# A minibinder against a YraN family protein

The starting design was a helical minibinder of 84 residues, set against a YraN family protein from Methanospirillum.

Target sequence: MTGTNLTSRAILFDATAELKRSGYHSVRIAGSSRLFDLIAWNRDGFLFIAVRRARNFGISNHSHHVSQLSSLVKETILPGRVQFWLYAENEWHRYQILAGGALLIRGRFQ

Starting design: MDEEGEEDLEVAKLLIKDLAKNVEDARALAEALKEGKSEEEIAEIFKGSRNPFLIKTLAQLFDGLNEERRERFLAFADEVLAQQ

The predicted pose of the binder on its target:
Amino acid sequence: MTGTNLTSRAILFDATAELKRSGYHSVRIAGSSRLFDLIAWNRDGFLFIAVRRARNFGISNHSHHVSQLSSLVKETILPGRVQFWLYAENEWHRYQILAGGALLIRGRFQ
Amino acid sequence: MDEEGEEDLEVAKLLIKDLAKNVEDARALAEALKEGKSEEEIAEIFKGSRNPFLIKTLAQLFDGLNEERRERFLAFADEVLAQQ
């Protein structure tokens, strides 16, 4: 749900709990050079999710990371969708990553 | 404990099954993993492939598995490749 002053680990835990409530299995990806933090999947497919926390909502402060993810989507084939989940101002803002940038997901993130 | 490692194995199995749509890449990756090649060596071998990120992700997942789960993964990969 929402929480003020959550740590980066707590934000990942919250994202994982949200995924589980939405019917997804998930695993965390370790490694200092990773582009995304979670792989989630159900019977219909995969989500590859980068998770970030910020003071203010809005994706402009993450443009470098979004650009890296967009390049990945543009240059490779993945068996699922790439999403950017931003926790800011006590709520989640979720984006579909496309070859041309990020598109805000309104409603359910699937 | 075993729950996290089992989910890592499960997603790795699903991802290698998807990679096997390109049988050459999946076979080459399984062979590289059997030989104990590092993530860096795998990245170099597969930098020209159609799906280098999925291959890197599989290598990362495999590296995080214990020995027992690695053996189970490789056996599954062999089974998938035999069905191609």

Binder helix 1 lay across the target's strands, with Glu10, Val11, Leu14 and Leu15 covering target Val27, Trp41 and Phe46, and Asp18 reaching target Pro79. From helix 4, Phe53 met target Phe36, Leu72 and Leu78, Leu54 met target Pro79, and Leu61 met target Ile29. Binder Asn51, in a loop, hydrogen-bonded to the backbone of target Ile77.

Binding was never measured, and all structures and outcomes here are computed predictions. Each design was compared with the template, the best design up to that point.

## Lysine in place of Leu15

Lysine in place of Leu15 was predicted to be severely damaging. The leucine had rested against target Phe46, and the mutant could not be placed reliably. A charged group was probably ill suited to this nonpolar surface.

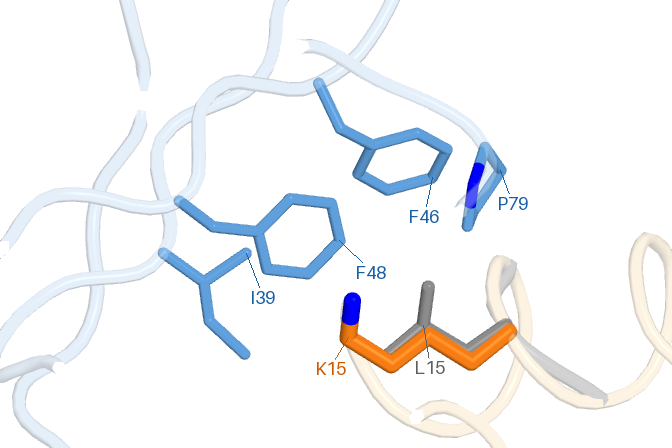
Lysine (orange) in place of Leu15 (gray), overlaid on the template's pose, with target Ile39, Phe46, Phe48 and Pro79 in blue. These views use one predicted model apiece and draw its polar contacts as dashes; the text counts only contacts that most of the models share.

## Glutamate in place of Leu54

Predicted binding was greatly reduced by glutamate in place of Leu54. No dependable arrangement emerged, perhaps because covering target Pro79, as the leucine had, would strip water from a carboxylate without compensation.

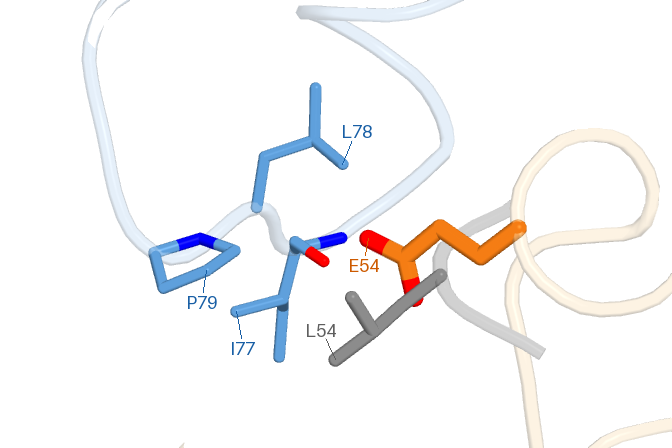
Glutamate in place of Leu54, overlaid on the template's pose, with target Ile77, Leu78 and Pro79.

## Valine in place of Phe53

Valine in place of Phe53 was predicted to be beneficial and entered the template. It kept the ring's partners, target Phe36, Leu72 and Leu78, and added Thr76. Binder Gln60 reached target Ile29, while binder Asn51 lost its hydrogen bond. The smaller side chain may have let helix 4 settle more snugly.

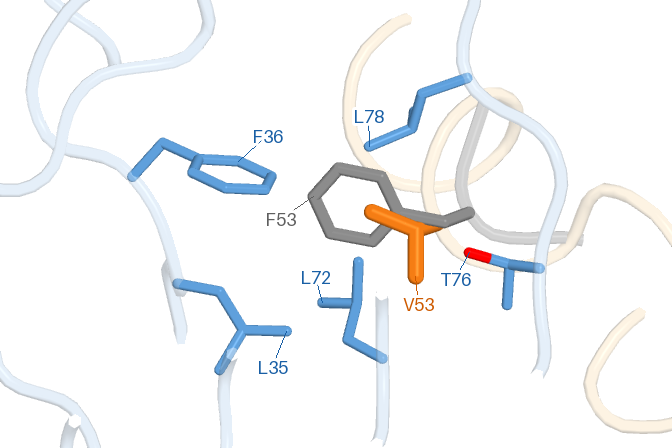
Valine in place of Phe53, with target Leu35, Phe36, Leu72, Thr76 and Leu78.

## Valine in place of Thr57

With valine in place of Thr57, predicted binding improved, and the mutation was kept. On helix 4, threonine had only grazed target Ile29 and Ile39, whereas valine packed against target Phe36. Exchanging a hydroxyl for a methyl preserved the branched shape and presumably suited these hydrophobic neighbours better.

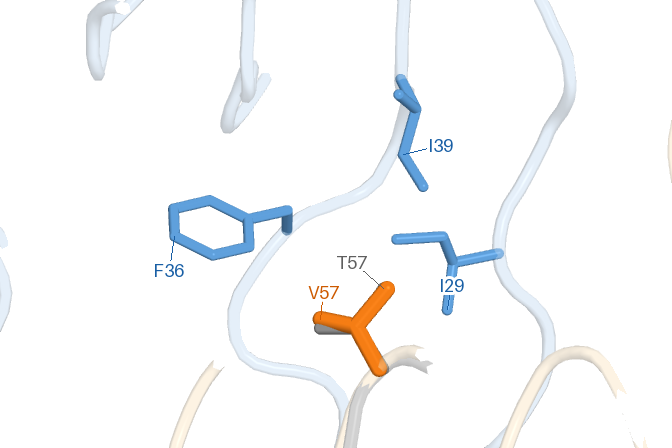
Valine in place of Thr57, with target Ile29, Phe36 and Ile39.

## Tyrosine in place of Leu14

Tyrosine in place of Leu14 was predicted to be strongly deleterious. Leucine had touched both target Trp41 and Phe46; tyrosine kept only Phe46, which binder Leu15 no longer reached. Binder Asn51 regained its hydrogen bond, apparently too little to offset the disturbed packing of helix 1.

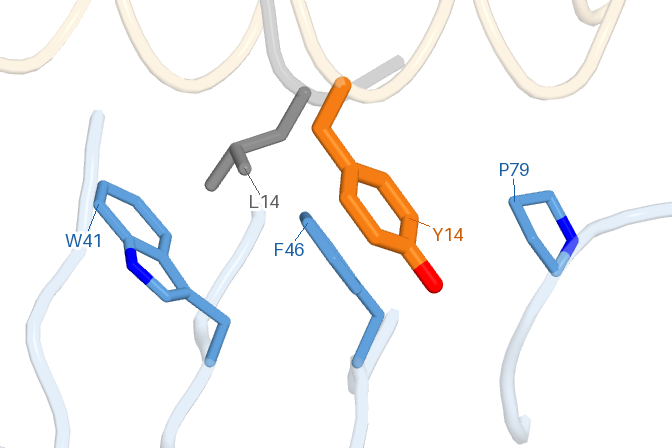
Tyrosine in place of Leu14, with target Trp41, Phe46 and Pro79.

## Valine in place of Gln60

Valine in place of Gln60 was predicted to diminish binding sharply. Glutamine had extended from helix 4 to target Ile29, and the mutant's placement was uncertain. Valine may have been too short to span that gap.

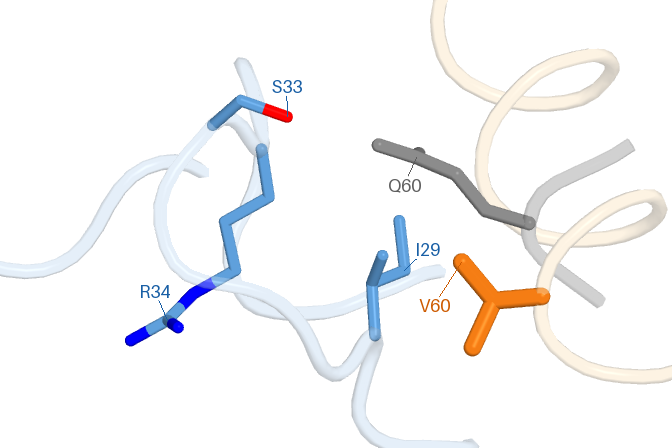
Valine in place of Gln60, overlaid on the template's pose, with target Ile29, Ser33 and Arg34.

## Leucine in place of Asp18

Predicted binding was much reduced with leucine in place of Asp18. The leucine retained the contact with target Pro79 and added target Phe46, so the contacts did not explain the loss.

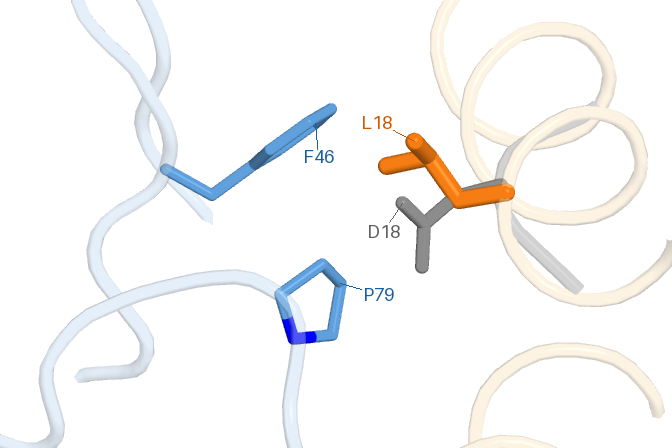
Leucine in place of Asp18, with target Phe46 and Pro79.

## Glutamine in place of Leu61

Glutamine in place of Leu61 was predicted to be highly damaging. In this template, leucine only brushed target Val27 and Ile39. Glutamine leaned on Ile39, but binder Val57 parted from target Phe36. A polar amide among these nonpolar strand residues may have unsettled helix 4.

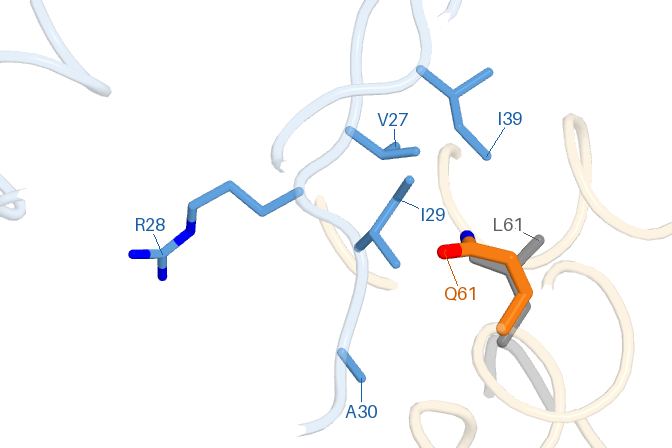
Glutamine in place of Leu61, with target Val27, Ile29 and Ile39.

## Methionine in place of Leu15

Methionine in place of Leu15 greatly reduced predicted binding, leaving no trustworthy model of the complex. Since lysine had also fared badly, target Phe46 seemed to favor leucine's compact, branched shape over a long, flexible chain, even a nonpolar one.

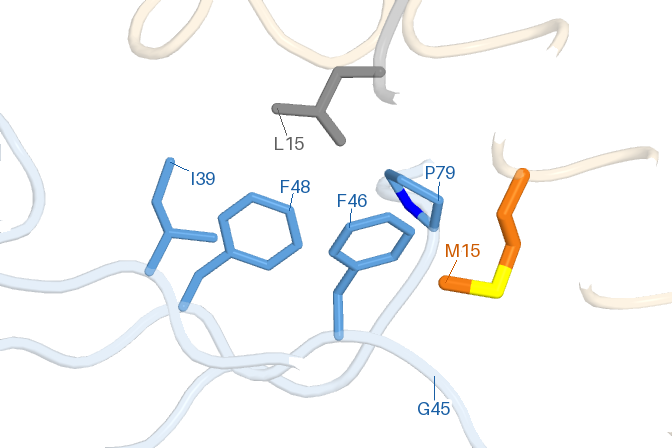
Methionine in place of Leu15, overlaid on the template's pose, with target Ile39, Phe46, Phe48 and Pro79.

## Phenylalanine in place of Leu61

Phenylalanine in place of Leu61 was predicted to be severely deleterious, and the binder's position became uncertain. Although leucine's contacts with target Val27 and Ile39 were light, there may have been no room for a rigid ring.

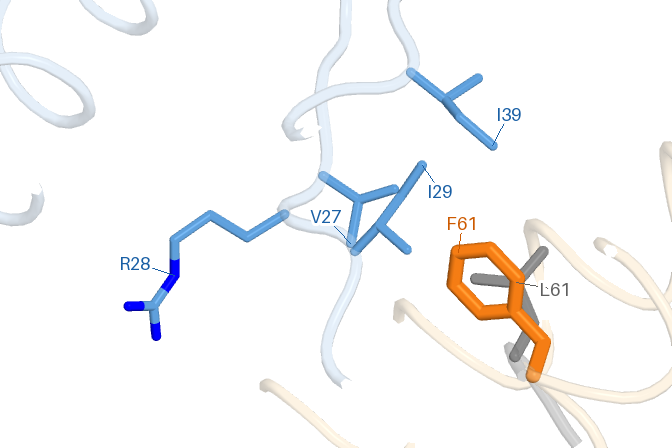
Phenylalanine in place of Leu61, with target Val27, Arg28, Ile29 and Ile39.

## Tryptophan in place of Leu14

Tryptophan in place of Leu14 was predicted to diminish binding greatly. No convincing complex replaced the one in which leucine met target Trp41 and Phe46. Together with the tyrosine design, this suggested that large aromatics fitted poorly here.

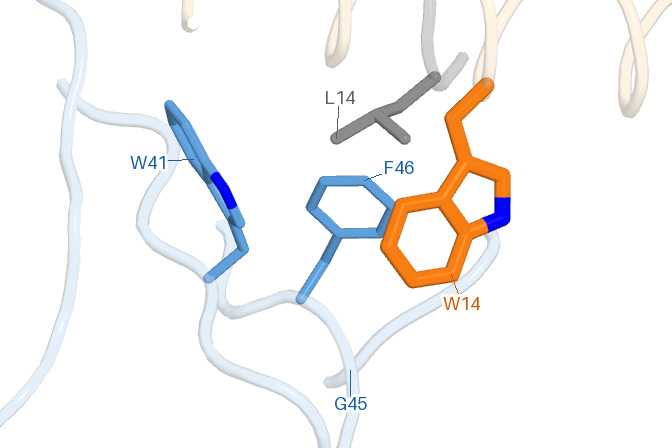
Tryptophan in place of Leu14, with target Trp41, Gly45 and Phe46.

## Leucine in place of Lys56

With leucine in place of Lys56, predicted binding was sharply reduced. Lysine had hydrogen-bonded to the backbone of target Ser33, whereas leucine found no lasting partner. The binder shifted, its Pro52 losing target Thr76 and its Val53 losing target Thr76 and Leu78. The hydrogen bond had plausibly held helix 4 in register.

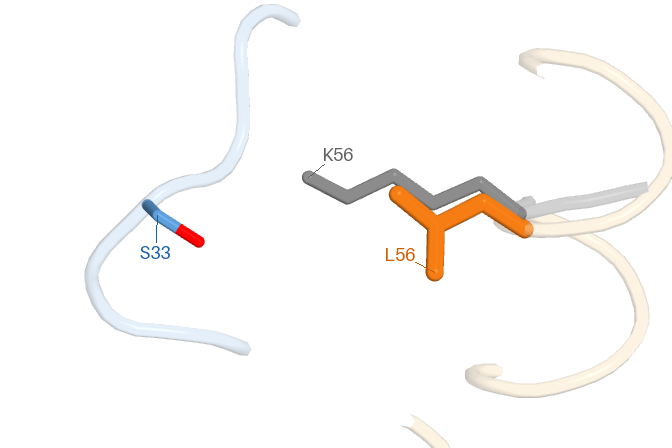
Leucine in place of Lys56, with target Ser33.

## Arginine in place of Pro52

Arginine in place of Pro52 was predicted to boost binding greatly and was carried forward. At the start of helix 4, it kept proline's contact with target Thr76 and added a salt bridge to target Glu75. Binder Arg50 gained a backbone-to-backbone hydrogen bond with target Ile77, and binder Leu54 reached target Leu78. Both charge pairing and a less constrained backbone may have contributed.

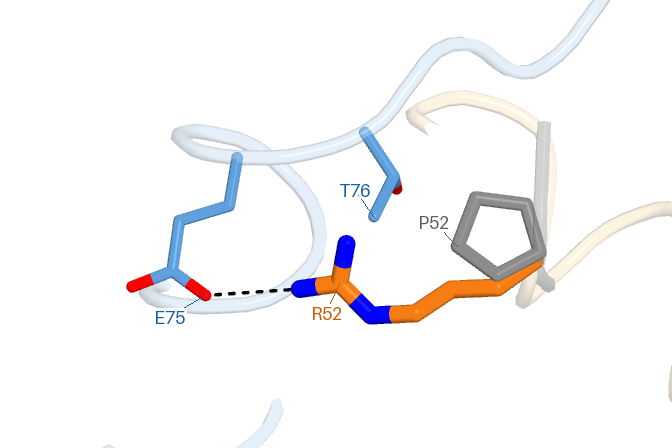
Arginine in place of Pro52, with target Glu75 and Thr76.

## Arginine in place of Leu61

Arginine in place of Leu61 was predicted to be damaging. Leucine now lay against target Ile39; arginine instead met target Val27 and hydrogen-bonded to the backbone of target Arg28. Binder Asp8, Val11 and Glu39 lost their respective contacts with target Val27, Phe46 and Ser33, which probably outweighed the new bond.

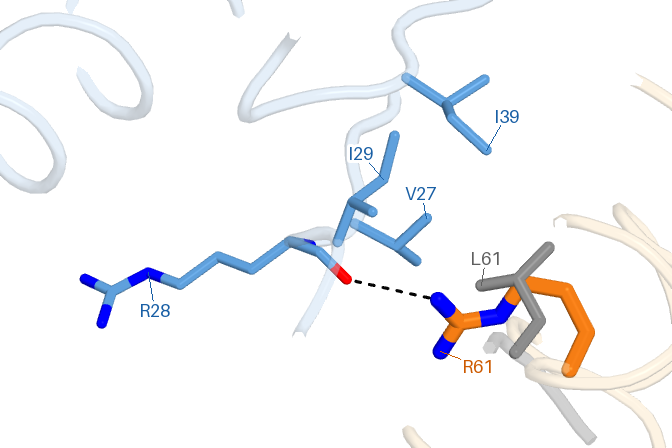
Arginine in place of Leu61, with target Val27, Arg28, Ile29 and Ile39.

## Proline in place of Lys21

Proline in place of Lys21 was predicted to be roughly neutral and was not kept. Neither residue engaged the target steadily from this helix 1 position, and the lost contact between binder Leu54 and target Leu78 seemed to cost little.

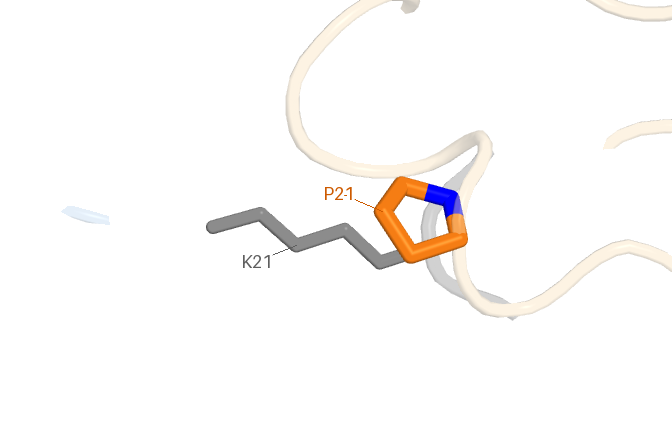
Proline in place of Lys21, with no target residue near enough to draw.

## Valine in place of Asp18

Predicted binding was essentially unchanged by valine in place of Asp18, so the template kept aspartate. Both touched target Pro79, though binder Leu54 again lost target Leu78. Valine's smaller size might explain why it fared better than leucine, but the templates also differed.

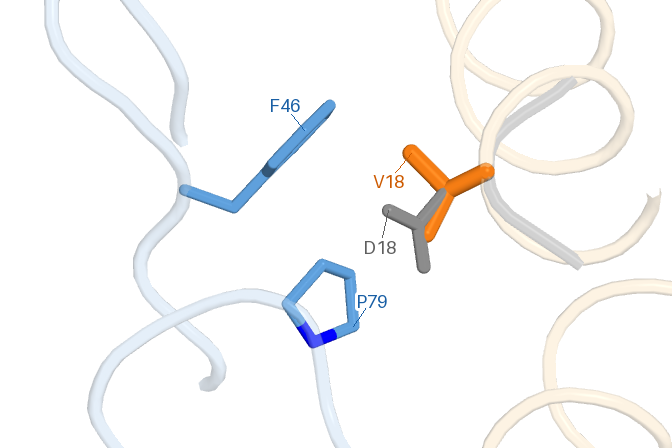
Valine in place of Asp18, with target Phe46 and Pro79.

## Alanine in place of Val11

Alanine in place of Val11 was predicted to be tolerated, without gain, and was not adopted. It held target Trp41 but gave up target Val27 and Phe46, while binder Leu61 moved from target Ile39 to Ile29. Valine's extra reach appeared dispensable.

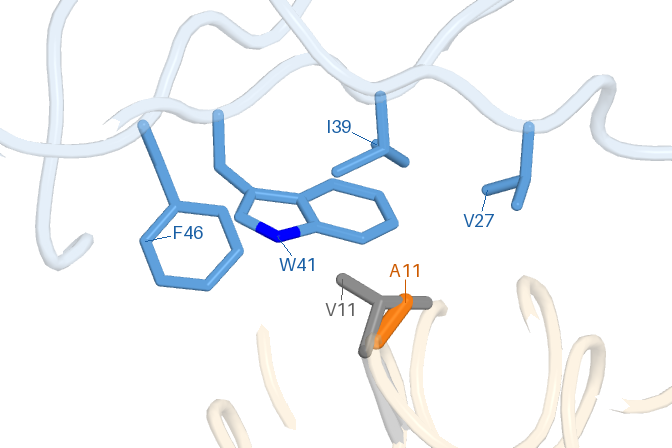
Alanine in place of Val11, with target Val27, Ile39, Trp41 and Phe46.

## The final design and what the target favors

The best design carried arginine in place of Pro52 and valine in place of both Phe53 and Thr57. Its predicted binding was greatly improved over the start, and its interface was modelled with confidence.

Final design: MDEEGEEDLEVAKLLIKDLAKNVEDARALAEALKEGKSEEEIAEIFKGSRNRVLIKVLAQLFDGLNEERRERFLAFADEVLAQQ

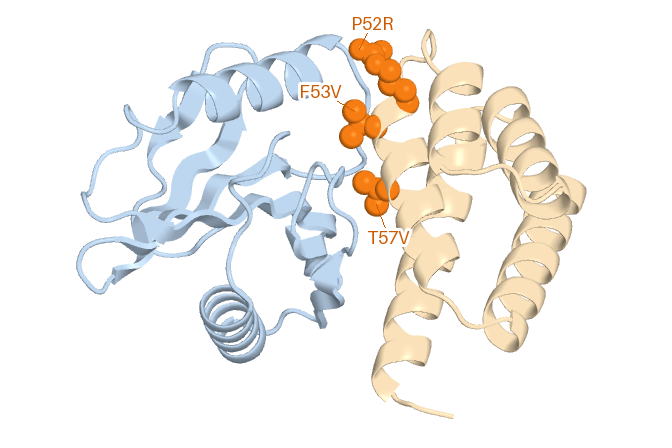
The final complex, with the target pale blue, the binder pale orange and side chains that differ from the start as orange spheres.

The predictions favored a core of modestly sized aliphatic side chains. On binder helix 1, that meant Leu14 against target Trp41 and Phe46, and Leu15 against Phe46. On helix 4, it meant Val53 and Val57 around target Phe36, Leu54 on target Leu78 and Pro79, and Leu61 by target Ile39.

Around this core, they favored long polar side chains: binder Arg52 paired with target Glu75, Lys56 bonded to target Ser33, and Gln60 lying along target Ile29 and Arg34. Binder positions 11, 18 and 21 accepted alanine, valine and proline respectively, without benefit.

The predictions argued against aromatic rings at binder positions 14, 53 and 61, charged or polar groups in the core, methionine at 15, leucine at 18, and aliphatic replacements at 56 and 60. Added hydrophobicity appeared useful only where the shape also fitted.